Target, a VOC domain-containing protein from Chloroflexota: MVAPAVENRPMTEEADHLKINSIDHLHLWVGNAKQAMYWWWKGFGFKPVAYSGLETGNRRFASYVLESGKIRLVVSAAYKPTDEMSAHHMLHGDGVKVIALGVDDVEDAYKATTSRGAVSAWAPREEADEHGVLRTSAIRAYGETLHVFVDRSGYHGPFAPTYQPLNLPAESAGLKPRSITSSATSSLAR

Starting design, a 64-residue minibinder: MSETLRRIIKLLRNGDIEGVDRVMEAALESMPDEVRESYGPELERRERKTFYQVAFSLIELQPR

Backbone model:
Amino acid sequence: MVAPAVENRPMTEEADHLKINSIDHLHLWVGNAKQAMYWWWKGFGFKPVAYSGLETGNRRFASYVLESGKIRLVVSAAYKPTDEMSAHHMLHGDGVKVIALGVDDVEDAYKATTSRGAVSAWAPREEADEHGVLRTSAIRAYGETLHVFVDRSGYHGPFAPTYQPLNLPAESAGLKPRSITSSATSSLAR
Amino acid sequence: MSETLRRIIKLLRNGDIEGVDRVMEAALESMPDEVRESYGPELERRERKTFYQVAFSLIELQPR
Repeated sequence: MVAPAVENRPMTEEADHLKINSIDHLHLWVGNAKQAMYWWWKGFGFKPVAYSGLETGNRRFASYVLESGKIRLVVSAAYKPTDEMSAHHMLHGDGVKVIALGVDDVEDAYKATTSRGAVSAWAPREEADEHGVLRTSAIRAYGETLHVFVDRSGYHGPFAPTYQPLNLPAESAGLKPRSITSSATSSLAR
Repeated sequence: MSETLRRIIKLLRNGDIEGVDRVMEAALESMPDEVRESYGPELERRERKTFYQVAFSLIELQPR
């Protein structure tokens, strides 16, 4: 059973009983991860900092992590059209799938939210590699979006297991060597 | 936070839609031609949607 979605409830009410330390990251499911990475990098100045894909042992999806200040974005696209990520993208297009929230204790966050009616996405679990242990838990937010609670304090890798550091050339310093033209109509017209 | 994203969030909070459009257009003009050409009008429109989803998510989660 899916609990009724409320516009402000997960964040506002849960902040009163749940300590959210930070926005750990936003994870976007996209049609083409490299294309989305270039969009954020070249258009908005986010720096690509990590990659996960076939070359790093990830056979499910290609993924880039980008950072600007304290904001971390992750863009991912599955390799196979039969993957859940691909099916979701076919129905909804590119978009934010995960809002990840840094917390002190993922079990406490999970219990605080599910005891108040949040629908579990997954119970507390760990992912580990040579860089340490990453702990998460998750609840379903409105629509198909997830809130993922993250305890990153014991993990010192670039983002998560299978991600490797990415050092792209600083040639991007000439972000706009020549602009021929771009017609950007207001995207706020709904 | 990227300068463009920070400026757009501030303008959205103030309801300055003309300012949002101006800043977004400037960012799109800064993209390399080969990136813009690979996107086409439809993909560009979808990427704008995703950008605004990111911006609104950050607004709702403000640590203030």

The site had two hydrophobic regions: an aromatic patch formed by target W39, W40, F44 and F46, and a strand surface that included target I23, L26, L28, L73 and I99. The binder's first three helices and adjoining loops gathered around the aromatic patch. Its fourth helix reached across both regions and hydrogen-bonded to the backbone of target H92, D94 and V96.

Nothing here was measured: the structures were predicted, and every outcome was inferred from them. Each mutant was compared with the reference, the best design up to that point.

## Mutant 1: S30Y

S30Y was predicted to be harmful. Binder S30, in helix 2, had no stable contact with the target, and the mutant could not be placed with confidence. The larger ring may have disturbed the end of the helix, but the contacts offered no explanation. The starting design remained the reference.

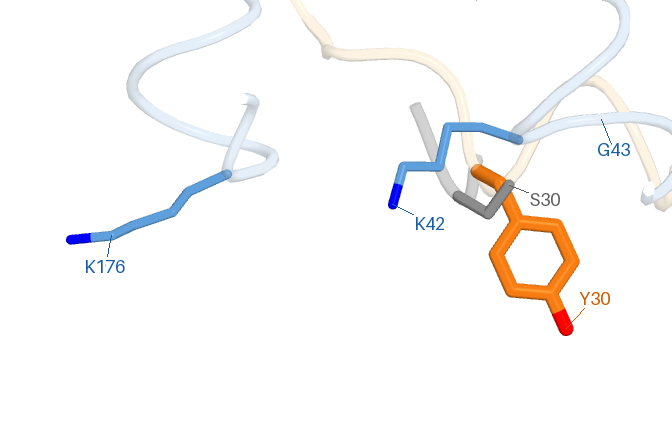
S30Y near target K42, G43 and K176, with the old side chain in gray, the new one in orange and target residues in blue. Each close-up shows one of several predicted models, with close polar atoms joined by dashes; the discussion ignores those that don't recur across predictions.

## Mutant 2: E47P+Y52Q

For E47P+Y52Q, the predicted effect was very harmful. Within helix 4, binder E47 had rested against target W39, close to the like charge of target D94, while binder Y52 had no lasting contact. No reliable binding pose emerged. Proline lacks a backbone NH and may have distorted the helix, although this pair could not separate the two mutations. Neither was kept.

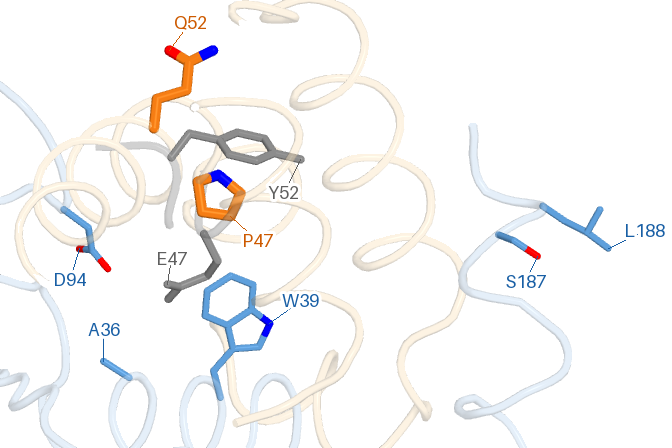
E47P+Y52Q with target A36, W39, D94, S187 and L188.

## Mutant 3: F51L

F51L was predicted to be harmless, but brought no gain and was not adopted. Leucine in helix 4 lay against target W40 and F44, as phenylalanine had. The binder shifted, gaining hydrogen bonds from its Y39 to target Q35 and its E47 to target W39, while losing the backbone bond between its M1 and target S68. Position 51 apparently did not need an aromatic ring.

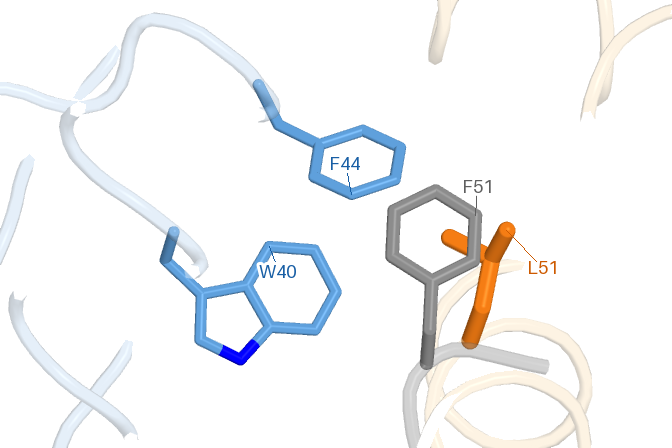
F51L beside target W40 and F44.

## Mutant 4: R46Q+F51M

R46Q+F51M was predicted to be helpful and became the reference. In helix 4, binder R46 had only grazed target H89, G93 and D94, whereas glutamine settled against D94. Binder M51 retained the contact with target F44 but lost that with target W40.

The pose moved. Binder Y39 and E47 gained hydrogen bonds to target Q35, and E47 another to target W39, while bonds to the backbone of target S68, Q35 and D94 were lost from binder M1, Y39 and T50, respectively. A shorter polar residue and a flexible hydrophobic one may have seated the helix better, but neither could be credited alone.

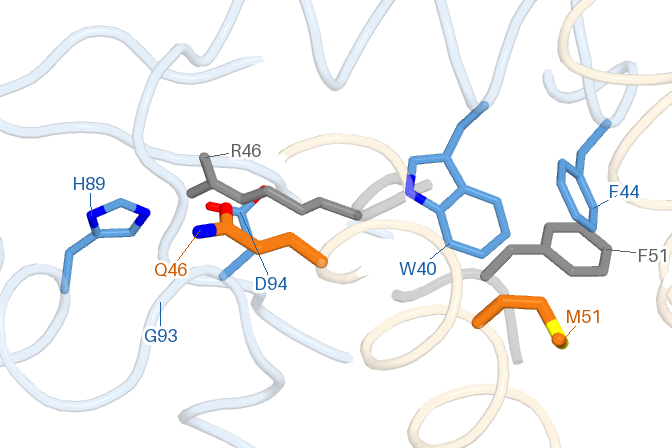
R46Q+F51M with target W40, F44, H89, G93 and D94.

## Mutant 5: D33R+L43E+V54F

D33R+L43E+V54F came out as very harmful in the prediction and was discarded. Binder D33 had no regular partner, L43 had touched target Q35, and V54 had nestled among target L26, L28, W40 and L73. The mutant had no dependable pose. Phenylalanine plausibly overfilled the space that held valine, though a new charge at binder position 43 or the reversed charge at 33 could also have contributed.

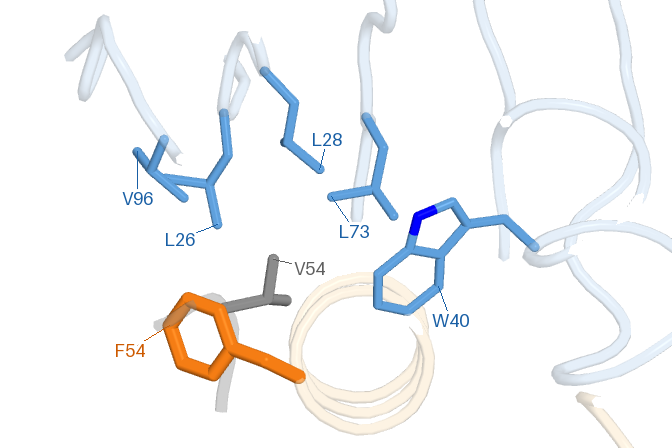
V54F, laid onto the earlier design's pose, among target L26, L28, W40, L73 and V96.

## Mutant 6: E47P

Alone, E47P was predicted to be harmful, and the reference stood. Proline still touched target W39 but could not make glutamate's hydrogen bonds to target Q35 and W39. Binder Y39 also lost its bond to target Q35, and new contacts from binder V35 and S38 evidently did not compensate. Strain in helix 4 was a likely cause, consistent with mutant 2.

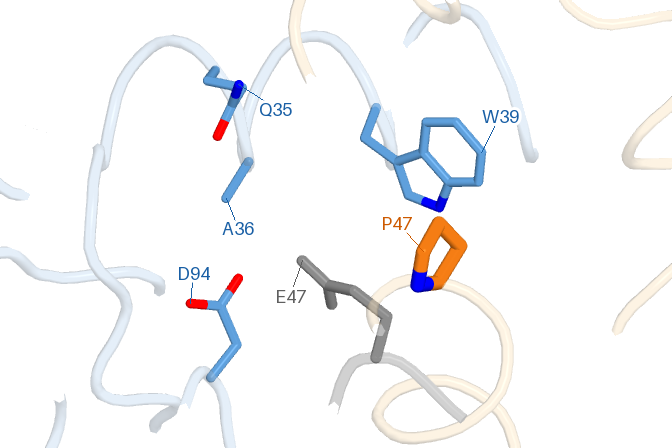
E47P with target Q35, A36, W39 and D94.

## Mutant 7: S57I

S57I was predicted to be helpful and was carried forward. Serine, late in helix 4, had contacted only target L26. Isoleucine reached target V96 and I99 as well, although binder L58 lost its contact with target L26. The likely benefit was that a larger, nonpolar side chain covered a hydrophobic strand surface poorly served by a small hydroxyl group.

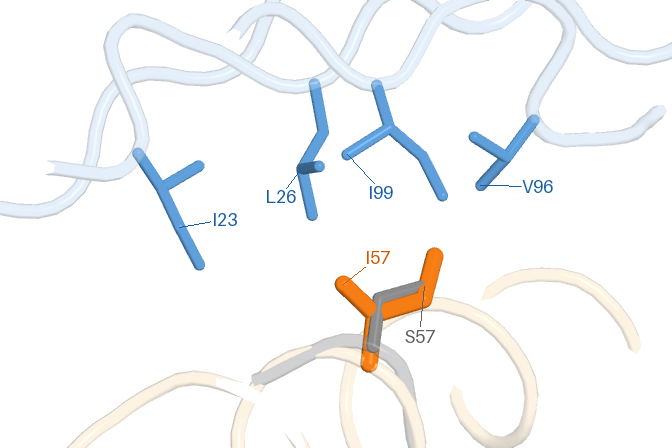
S57I with target I23, L26, V96 and I99.

## Mutant 8: I57H+R64E

The pair I57H+R64E was predicted to be harmful and was dropped. Histidine touched the same target residues as isoleucine, L26, V96 and I99, and the binder's last residue had no steady contact in either form. A polar ring probably suited these aliphatic neighbours less well, though an effect of the terminal charge reversal could not be excluded.

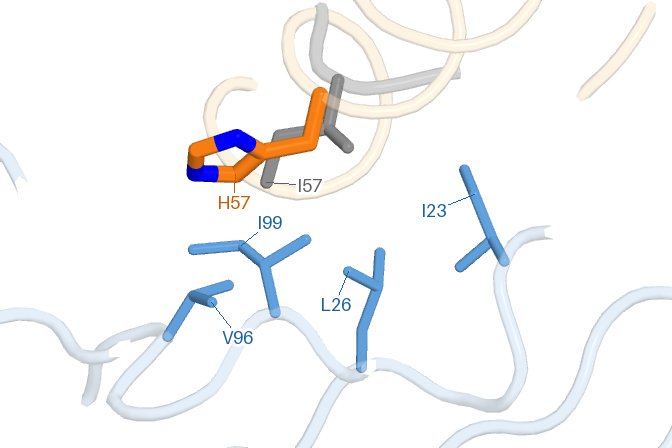
I57H with target I23, L26, V96 and I99.

## Mutant 9: E34K

E34K was harmless in the prediction and left the reference unchanged. Neither glutamate nor lysine at this helix 3 position engaged the target consistently, which may explain why reversing the charge mattered so little.

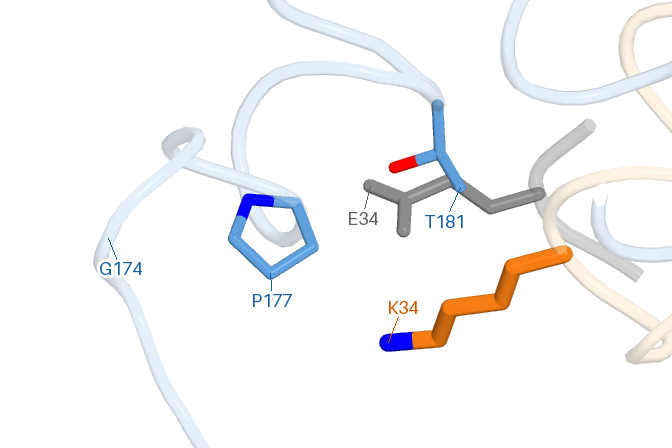
E34K with target G174, P177 and T181.

## Mutant 10: N14A+E47S

N14A+E47S was predicted to be harmless and was not retained. Binder position 14 had no stable contact before or after. Binder S47 kept the hydrogen bond to target Q35 and the packing against target W39, while shedding both the bond to W39 and the negative charge near target D94. Binder M51 gained contact with target W40, and binder L5 lost target F44. These gains and losses may have cancelled.

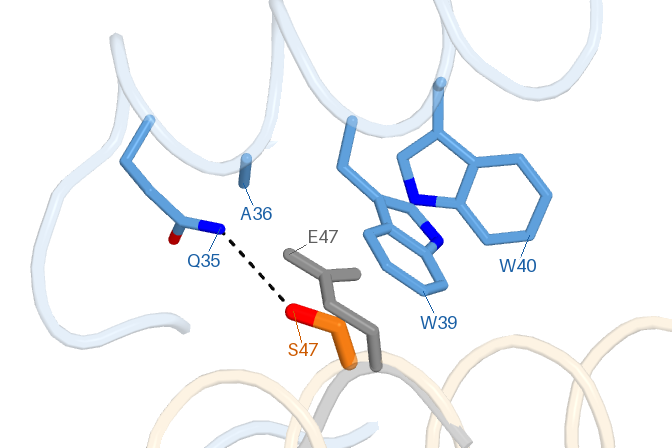
E47S with target Q35, A36, W39 and W40.

## Mutant 11: M1S+S2Q

At the N-terminus, M1S+S2Q was predicted to be harmless. Binder residue 1 only brushed the target in either form. Binder S2 had hydrogen-bonded to target F44 and S68 and leaned on target F46, whereas glutamine made only glancing contacts. The small consequence suggested that these terminal interactions contributed little. The reference stayed as it was.

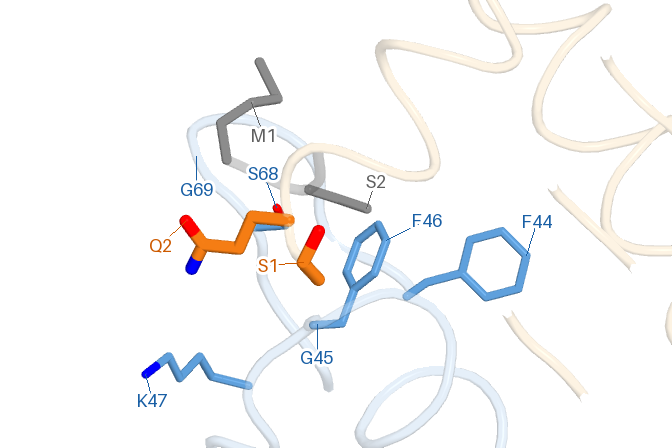
M1S+S2Q with target F44, G45, F46, K47, S68 and G69.

## Mutant 12: E47N

E47N was predicted to be helpful, giving a new reference. Asparagine stayed against target W39, gave up glutamate's two hydrogen bonds and removed the like charge near target D94. Binder Y39 gained bonds to the backbone of target Q35 and W39, and binder M51 gained contact with target W39 as binder L28 lost it.

Charge relief was probably only part of the reason, since serine and proline had also removed the charge without a gain. Asparagine's size and shape may have let the surrounding residues fit better.

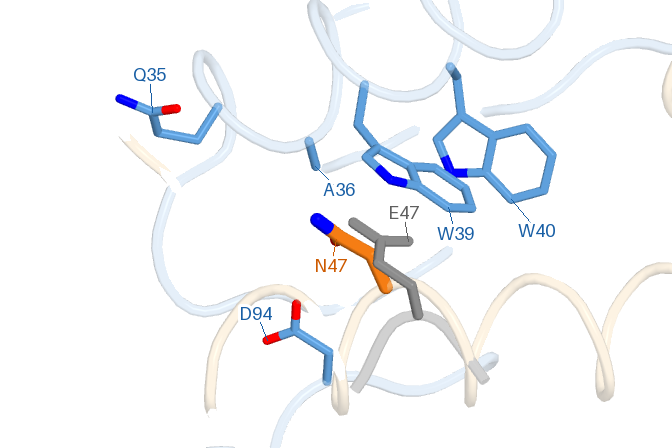
E47N with target Q35, A36, W39, W40 and D94.

## Mutant 13: L5F+R48M+I59V

Together, L5F+R48M+I59V were predicted to be very harmful, and none was kept. Binder F5 added target W40 and I71 to leucine's partners, target F44 and F46. Binder position 48 still only skimmed target W39, and 59 had no consistent contact. The pose shifted: binder M31 and P32 lost target K42, binder S2 lost its bond to target S68, and binder L58 regained target L26. Altered packing within the binder might have driven the shift, but no single mutation could be blamed.

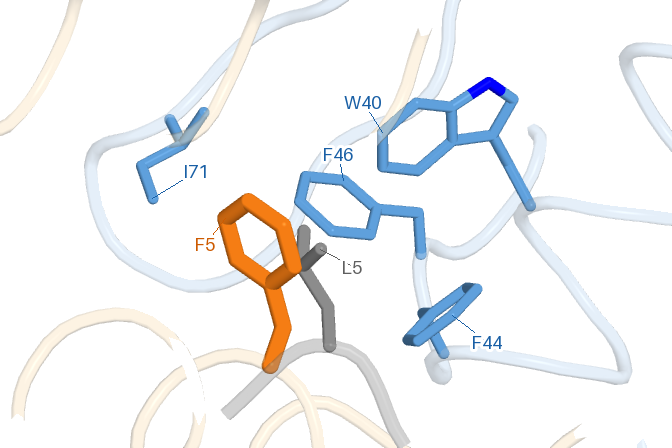
L5F with target W40, F44, F46 and I71.

## Mutant 14: T4A+E34D+Y39F

T4A+E34D+Y39F was predicted to be helpful, and all three entered the reference. Binder A4 still touched target F44, and D34 met target A173 where glutamate had lacked a partner. Binder F39 kept its ring against target Q35 and W39 while losing tyrosine's hydrogen bonds to their backbone, so the hydroxyl appeared dispensable.

Packing also changed elsewhere. Binder M1, A27 and L28 picked up target I71, F44 and W39, respectively, while binder I8 and M24 lost packing against the aromatic patch. The gain could not be assigned to one mutation.

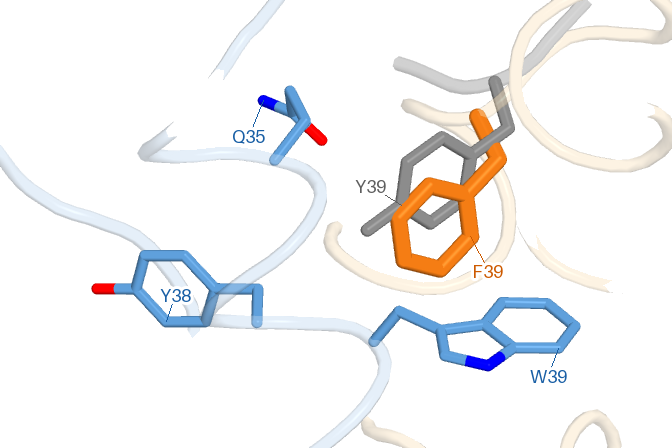
Y39F with target Q35, Y38 and W39.

## Mutant 15: L5F

By itself, L5F was predicted to be harmless, and it was not adopted. The ring kept target F46 and added target W40 and I71. Binder I8 and L58 gained hydrophobic contacts too, while binder A4 lost target F44. More contact thus did not mean a better design. The result suggested that mutant 13 suffered from R48M, I59V or the combination, although the reference had since changed.

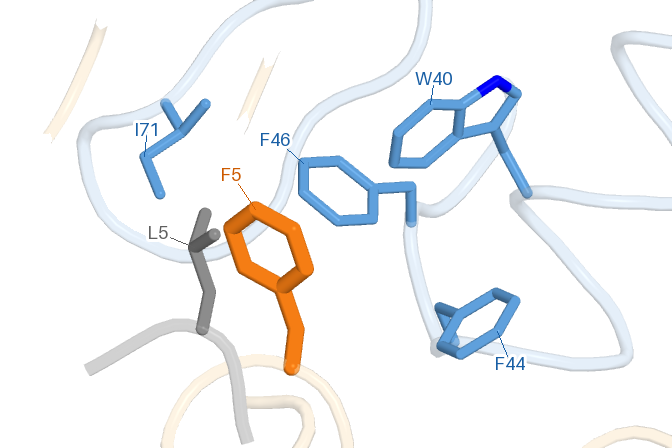
L5F beside target W40, F44, F46 and I71.

## Mutant 16: M24Y+N47F+Q62M

M24Y+N47F+Q62M was predicted to be harmful and was set aside. Binder Y24 lay against target W39 and F44, where methionine had hardly reached F44, and binder F47 touched target A36 as well as W39. Binder M62 largely lost glutamine's contact with target I23. Although binder I8, M51 and L58 gained contacts, V35 lost target Y38 and K42, and R48 lost target W39. Two new rings may have crowded that tryptophan, but neither was tested alone.

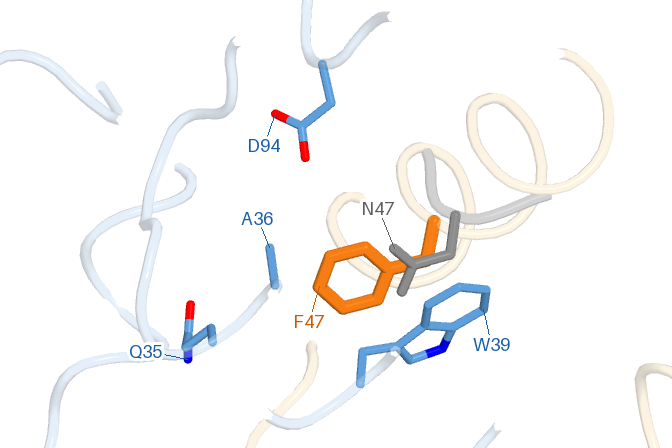
N47F with target Q35, A36, W39 and D94.

## The best design

The best design was mutant 14, which carried T4A+E34D+Y39F+R46Q+E47N+F51M+S57I. It was predicted to be far better than the start, and its interface was modelled with confidence.

Final sequence: MSEALRRIIKLLRNGDIEGVDRVMEAALESMPDDVRESFGPELERQNRKTMYQVAFILIELQPR

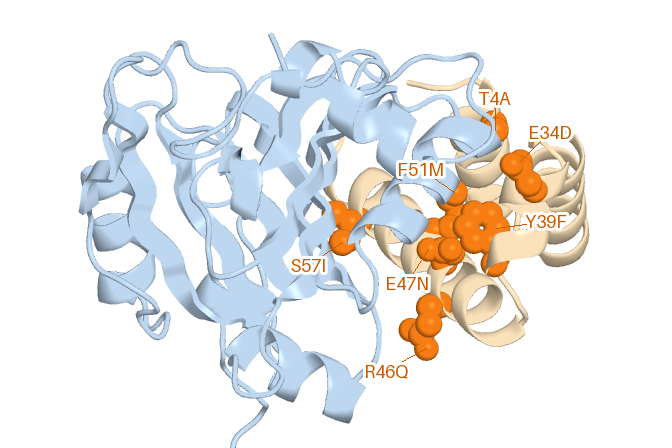
The whole final complex, with the target in pale blue, the binder in pale orange and side chains that differ from the start as orange spheres.

## What the target wanted

The predictions favored an interface carried largely by helix 4, with aliphatic side chains facing the target's strands. The clearest case was isoleucine at binder position 57, over target L26, V96 and I99. Binder V54 sat among target L26, W40 and L73, and binder L61 covered target I23. At binder position 51, against target W40 and F44, leucine did as well as phenylalanine, and methionine was part of a helpful pair.

Near target D94, the predictions favored neutral amides: asparagine at binder position 47, supported by a single mutation, and glutamine at 46, supported only in a pair. Binder Q46, K49 and Q53 hydrogen-bonded to the target backbone at H92, D94 or V96, though the last two binder positions were never varied. Around target W39, the best design placed hydrophobic residues at binder positions 28, 31 and 39.

The predictions disfavored proline at binder position 47 and tyrosine at 30. With less certainty, because they came in combinations, they also argued against phenylalanine at 47 or 54, histidine at 57, and R48M with I59V. Overall, they favored side chains matched in size and polarity to the local surface over simply adding bulk or hydrogen bonds.